# Mutations in a minibinder against a DUF4364 domain-containing protein

The target is a DUF4364 domain-containing protein from unclassified Candidatus Epulonipiscium.

Target sequence: MSYDMTENTQDKLIILYLLTKMQSPLTLSQLTIAILEQEYCDYFTLQQNLTELNKASLIIKNMHNNISNYTVTPSGAQIANAHFQLLPPDILAELNQFVLDTSKEAKNILDITATYCKNNEKEHEYIVYCKITENDSILFELNLNVSTNNVANSICNNFKKNTNEIYSEILHLLTKG

Starting binder sequence: MIEILLALLKLFPGHSRRLIRVIQRSLERYFGGDSDRRRRDRRRFNDSDYNEEAIAEFERALRQ

All structures and binding outcomes described here are computed, and none is measured.

## Variant 1: leucine 8 to valine, aspartate 41 to arginine, arginine 44 to glutamine, alanine 56 to arginine

Following these four mutations, the complex shows improved predicted binding. Binder Val8 keeps the leucine's contact with target Tyr43, while Gln44 gives up a salt bridge to target Glu7. Neither new arginine makes a lasting contact, although binder Phe31 now meets target Phe44. The contacts do not clearly explain the gain. This variant becomes the parent sequence, the best design so far and the basis for comparison.

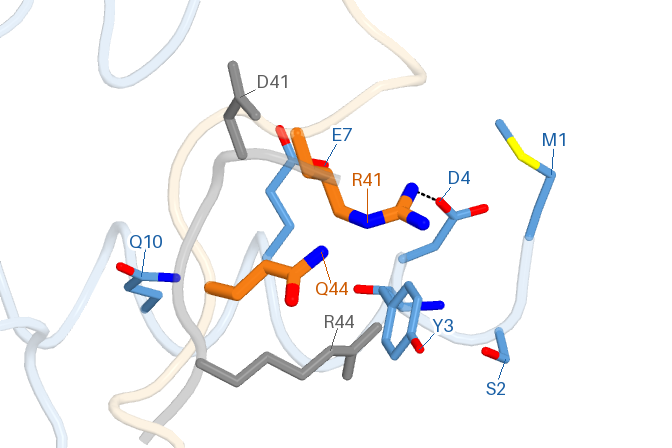
Binder arginine 44 to glutamine and aspartate 41 to arginine, with old side chains gray, new ones orange, and target residues including Tyr3, Glu7 and Gln10 blue. Only one of the repeated predictions is pictured each time, with dashes for its possible hydrogen bonds; some don't hold up in repeat predictions, and the text doesn't count them.

## Variant 2: lysine 10 to arginine

Modelled against the target, lysine 10 to arginine gives essentially no change in affinity. Both side chains are positive, and neither engages the target from this site in the first helix. The parent sequence is retained.

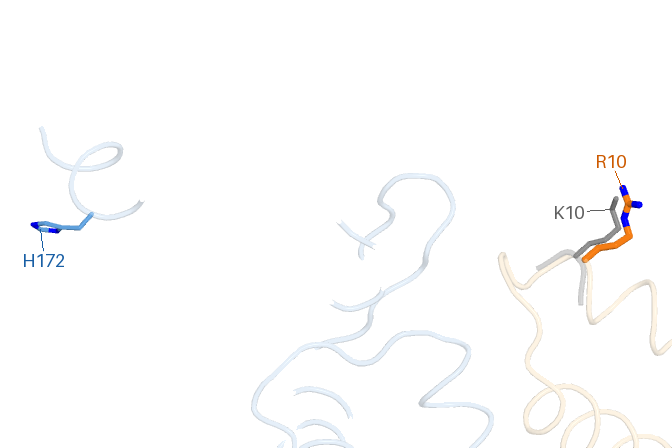
Binder lysine 10 to arginine, with target His172.

## Variant 3: leucine 19 to lysine, arginine 42 to histidine

In this model, the two mutations appear to leave the binder far worse at binding, and both are discarded. No reliable binding orientation emerges. In the parent sequence, Leu19 of the second helix rests against target Ser29, Thr32 and Ile33, whereas binder Arg42 has no stable partner. Burying a charge at position 19 is therefore the likelier cause.

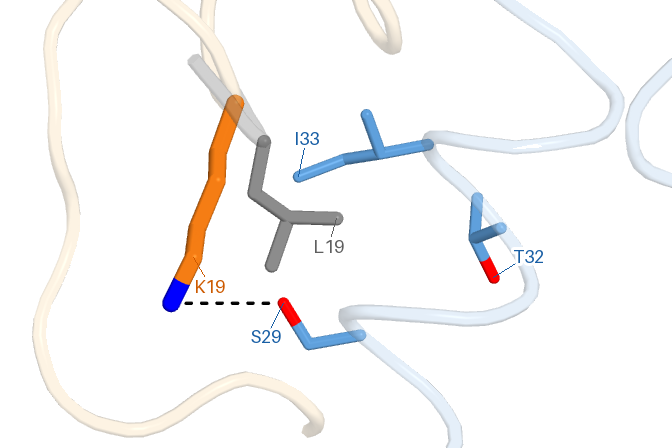
Binder leucine 19 to lysine, with target Ser29, Thr32 and Ile33.

## Variant 4: leucine 19 to asparagine, valine 22 to lysine

Where these mutations are made, predicted affinity falls steeply, and the binder cannot be placed with confidence. Binder Leu19 and Val22 lie a helical turn apart and share target Ile33, with the valine also covering target Leu36 and Glu37. Polar replacements probably suit this largely nonpolar patch poorly. The parent sequence stands.

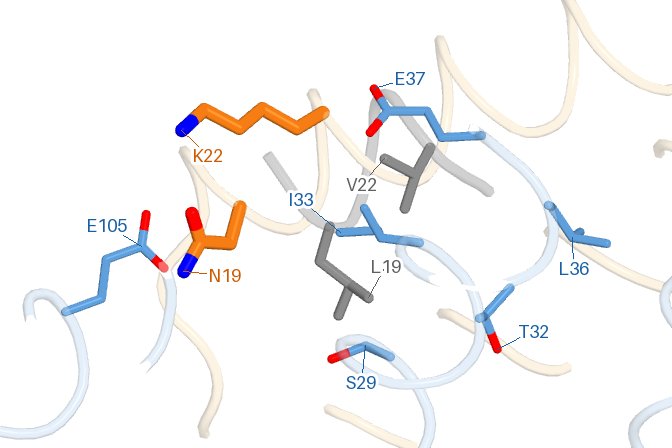
Binder leucine 19 to asparagine and valine 22 to lysine, with target Thr32, Ile33, Leu36 and Glu37.

## Variant 5: arginine 29 to isoleucine, phenylalanine 31 to arginine

Introducing this pair lowers predicted affinity. Binder position 29 loses its salt bridge to target Glu39, and position 31 loses its aromatic contact with target Phe44. Either loss could be responsible, and a new salt bridge from binder Arg41 to target Glu94 apparently fails to compensate. Neither mutation is kept.

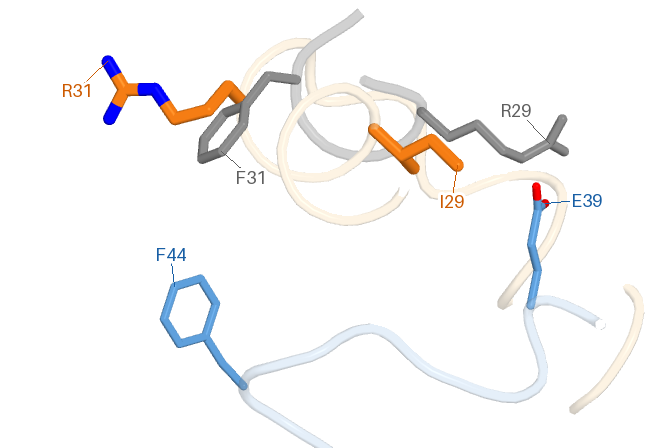
Binder arginine 29 to isoleucine and phenylalanine 31 to arginine, with target Glu39 and Phe44.

## Variant 6: leucine 6 to lysine, serine 16 to alanine, phenylalanine 45 to serine, glutamine 64 to leucine

This variant looks like a large step backward in the prediction and yields no dependable complex. Binder positions 6, 16 and 64 only graze the target in the parent sequence, but loop residue Phe45 lies against target Thr9, Gln10 and Leu86. Loss of that ring is a plausible cause, though it is not tested alone. The variant is dropped.

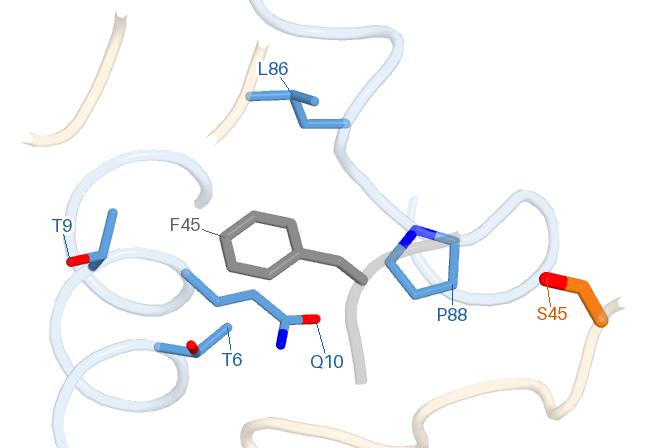
Binder phenylalanine 45 to serine, overlaid on the parent sequence's pose, with target Thr9, Gln10 and Leu86.

## Variant 7: asparagine 46 to arginine

Following asparagine 46 to arginine, predicted binding is about the same. This binder loop residue trades contact with target Pro89 for glancing contacts with target Leu86 and Pro89, suggesting a peripheral role. The parent sequence is unchanged.

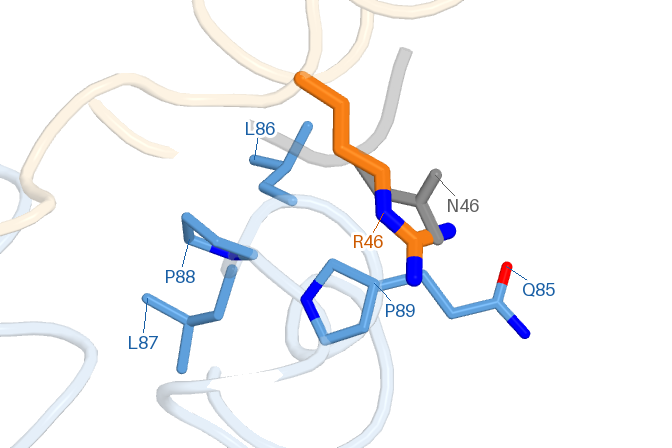
Binder asparagine 46 to arginine, with target Leu86, Pro88 and Pro89.

## Variant 8: phenylalanine 12 to tyrosine, phenylalanine 58 to alanine

Modelled against the target, this pair gives a gain in affinity. Binder Tyr12 preserves the ring's contacts with target Leu28, Ser29, Thr32 and Tyr43 and adds a hydrogen bond to Thr32. In the binder's fourth helix, Ala58 still touches target His83 but no longer reaches target Thr9, Leu13, Ile79 or Leu86.

The binder also shifts, and its Arg41 forms salt bridges to target Asp90 and Glu94. The hydrogen bond, the repositioning or both may account for the gain. Both mutations enter the parent sequence.

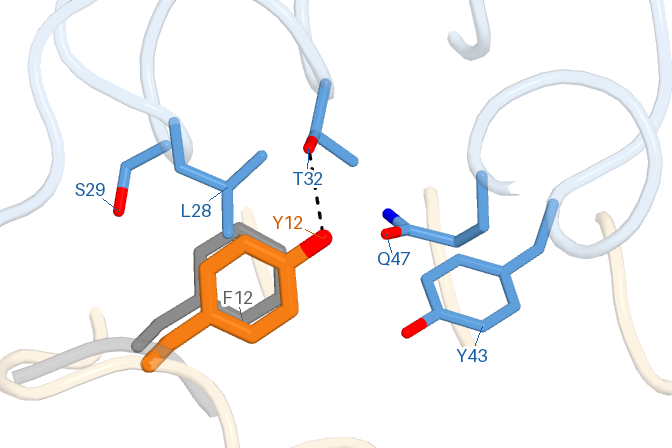
Binder phenylalanine 12 to tyrosine, with target Leu28, Ser29, Thr32 and Tyr43.

## Variant 9: leucine 19 to arginine, glutamine 44 to glutamate, tyrosine 50 to asparagine, glutamate 59 to leucine

In this model, these mutations leave the binder much worse at binding, with no credible placement. In the parent sequence, Gln44 and Tyr50 lack stable contacts, Glu59 touches target Thr9, and Leu19 covers target Ser29, Thr32 and Ile33. A polar residue at position 19 again accompanies a large loss, which implicates that site without isolating it. None of the mutations is kept.

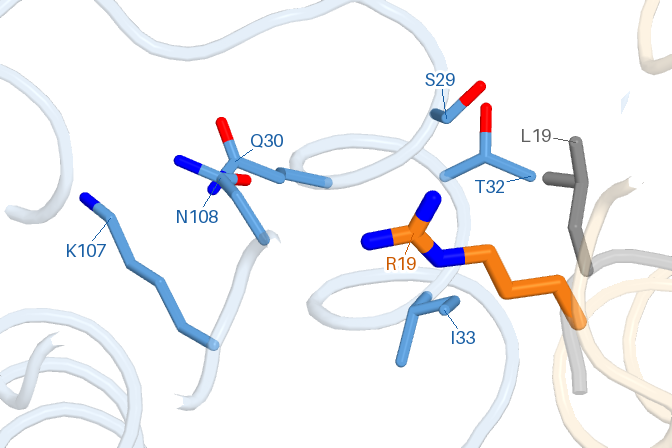
Binder leucine 19 to arginine, with target Ser29, Thr32 and Ile33.

## Variant 10: histidine 15 to proline

With histidine 15 to proline, predicted affinity is roughly preserved. Neither residue holds a target contact from this binder loop. Elsewhere, binder Arg38 gains a salt bridge to target Asp11 while binder Phe45 leaves target Leu86, changes that may offset each other. The parent sequence is retained.

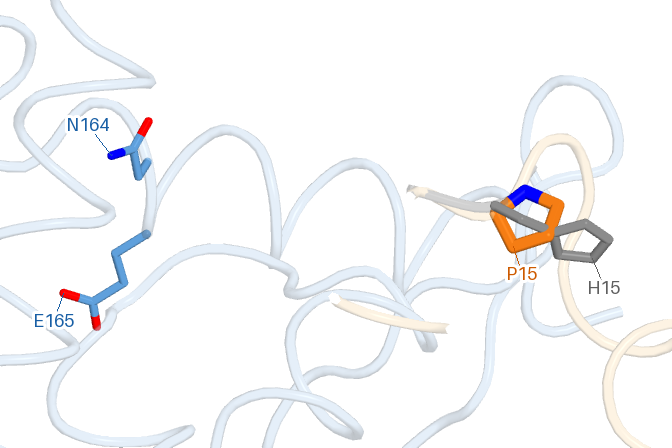
Binder histidine 15 to proline, with target Asn164 and Glu165.

## Variant 11: glycine 14 to tyrosine

Introducing glycine 14 to tyrosine keeps predicted affinity about level. The glycine only brushes target Ser29, whereas the tyrosine reaches target Leu110, Ile112, Thr163 and Asn164. The contacts do not explain why this added packing brings no benefit. The mutation is not carried forward.

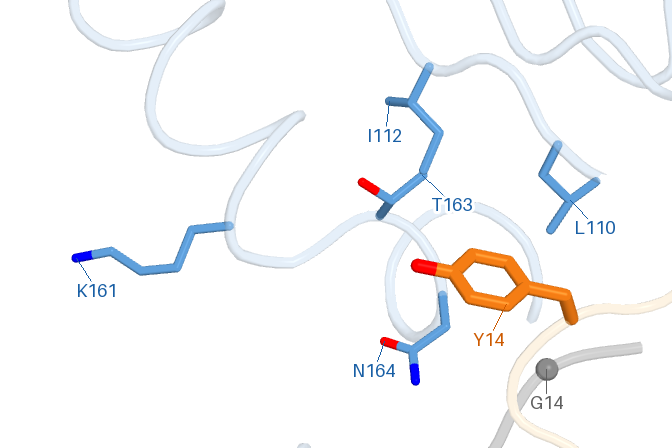
Binder glycine 14 to tyrosine, with target Leu110, Ile112, Thr163 and Asn164.

## Variant 12: arginine 38 to isoleucine

Arginine 38 to isoleucine looks like an improvement in predicted binding. The arginine, in the binder's third helix, has no persistent partner, but isoleucine settles against the target loop at Glu39, Cys41 and Asp42. Binder Arg25 also gains hydrogen bonds to the backbone of target Leu36 and Glu37. A compact, branched side chain may seat this region better than a long, flexible one. The variant becomes the parent sequence.

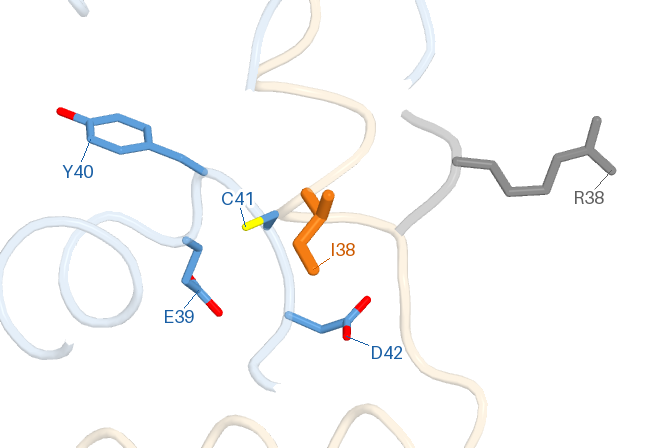
Binder arginine 38 to isoleucine, with the earlier binder overlaid on the new pose beside target Glu39, Cys41 and Asp42.

## Variant 13: arginine 25 to leucine

Following arginine 25 to leucine, the complex shows impaired predicted binding. Leucine's side chain cannot donate the hydrogen bonds that arginine makes to the backbone of target Leu36 and Glu37, and it scarcely reaches target Glu39. This site on the binder's second helix seems to need a long hydrogen-bond donor. Arg25 stays.

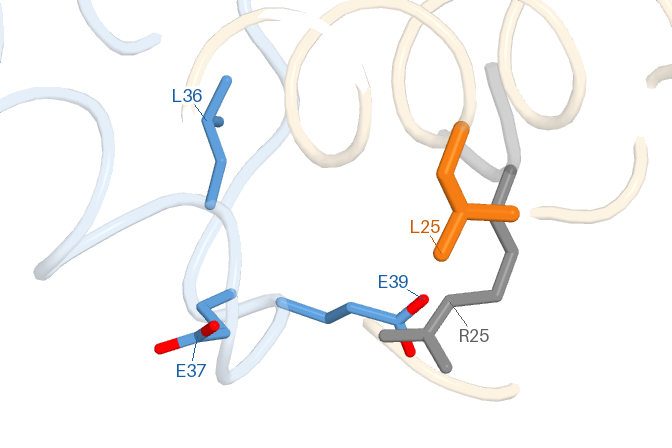
Binder arginine 25 to leucine, with target Leu36, Glu37 and Glu39.

## Variant 14: tyrosine 30 to isoleucine

Modelled against the target, tyrosine 30 to isoleucine gives a loss in affinity. Both residues contact target Asp42 and Phe44, so the partners alone do not explain the result. A flat aromatic ring may fit against target Phe44 better than a branched side chain. The parent sequence keeps Tyr30.

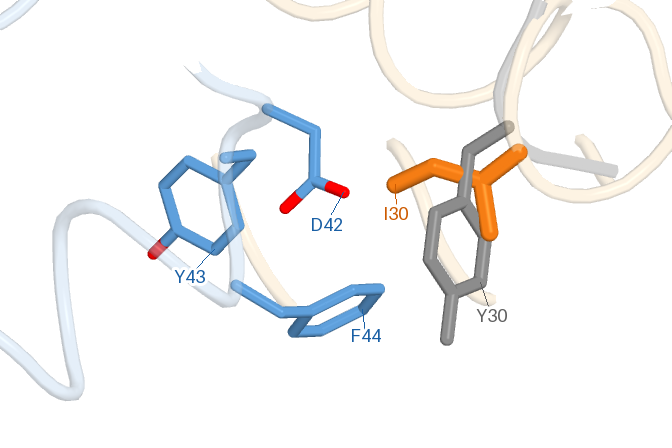
Binder tyrosine 30 to isoleucine, with target Asp42, Tyr43 and Phe44.

## Variant 15: glutamate 59 to aspartate

In this model, glutamate 59 to aspartate appears to weaken binding. The glutamate lies against target Thr9 and hydrogen-bonds to the backbone of target Thr6, while the shorter aspartate bonds to Thr9 instead. Binder Arg41 and Arg43 also lose hydrogen bonds to target Gln38 and Gln10, respectively. Since charge is conserved, reach probably matters here. The mutation is discarded.

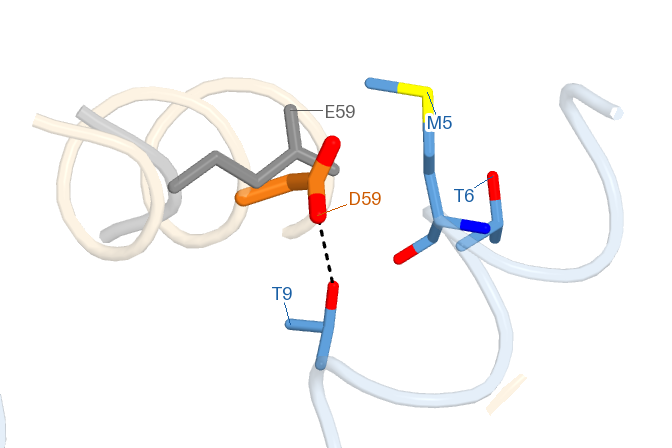
Binder glutamate 59 to aspartate, with target Met5, Thr6 and Thr9.

## Variant 16: leucine 11 to glutamate, tyrosine 30 to isoleucine, arginine 37 to lysine, leucine 62 to isoleucine

Where these four mutations are made, predicted affinity declines. Binder position 11 remains marginal to the interface, and Lys37 loses the arginine's contact with target Glu39. Binder Ile62 keeps target Lys12 and Leu13 but exchanges target Thr9 for Leu16 and Ile79. Tyrosine 30 to isoleucine is unfavorable alone and may be enough to explain the loss, leaving the other effects unresolved. The parent sequence stands.

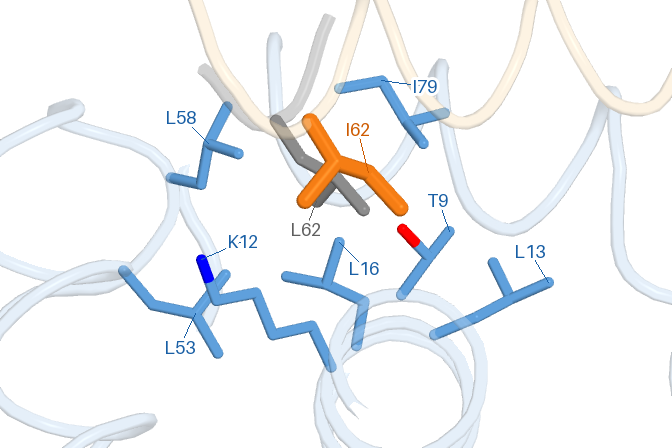
Binder leucine 62 to isoleucine, with target Thr9, Lys12, Leu13, Leu16 and Ile79.

## Final design and interface preferences

The best design is variant 12, which includes the mutations of variants 1 and 8. It is predicted to bind far better than the starting binder, and its interface is modelled with confidence.

Final binder sequence: MIEILLAVLKLYPGHSRRLIRVIQRSLERYFGGDSDRIRRRRRQFNDSDYNEEAIREAERALRQ

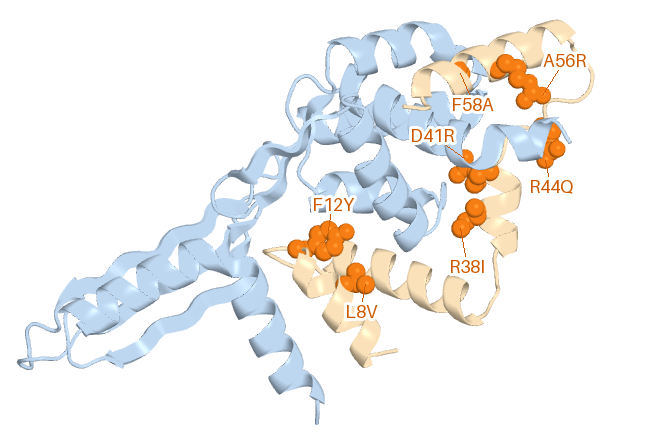
The final complex, with the target pale blue, the binder pale orange and side chains that differ from the start as orange spheres.

The predictions favor a nonpolar center on the binder's second helix, with Leu19 and Val22 covering the patch around target Ile33. Aromatic residues flank it: binder Tyr12 meets target Tyr43 and hydrogen-bonds to target Thr32, while binder Tyr30 and Phe31 meet target Phe44. A compact hydrophobic residue at binder position 38 suits the target loop around Cys41.

Around this center, the predictions favor long polar side chains. Binder Arg25 and Glu59 reach the target backbone, Arg29 pairs with target Glu39, and Arg41 pairs with target Asp90 and Glu94. Alanine is accommodated at binder position 58, at least alongside Tyr12.

The predictions argue most strongly against polar or charged residues at binder position 19, although these occur only with other mutations. Single mutations also disfavor leucine at binder position 25, isoleucine at 30 and aspartate at 59, suggesting that hydrogen bonding, aromatic shape and reach, respectively, are worth preserving at those sites.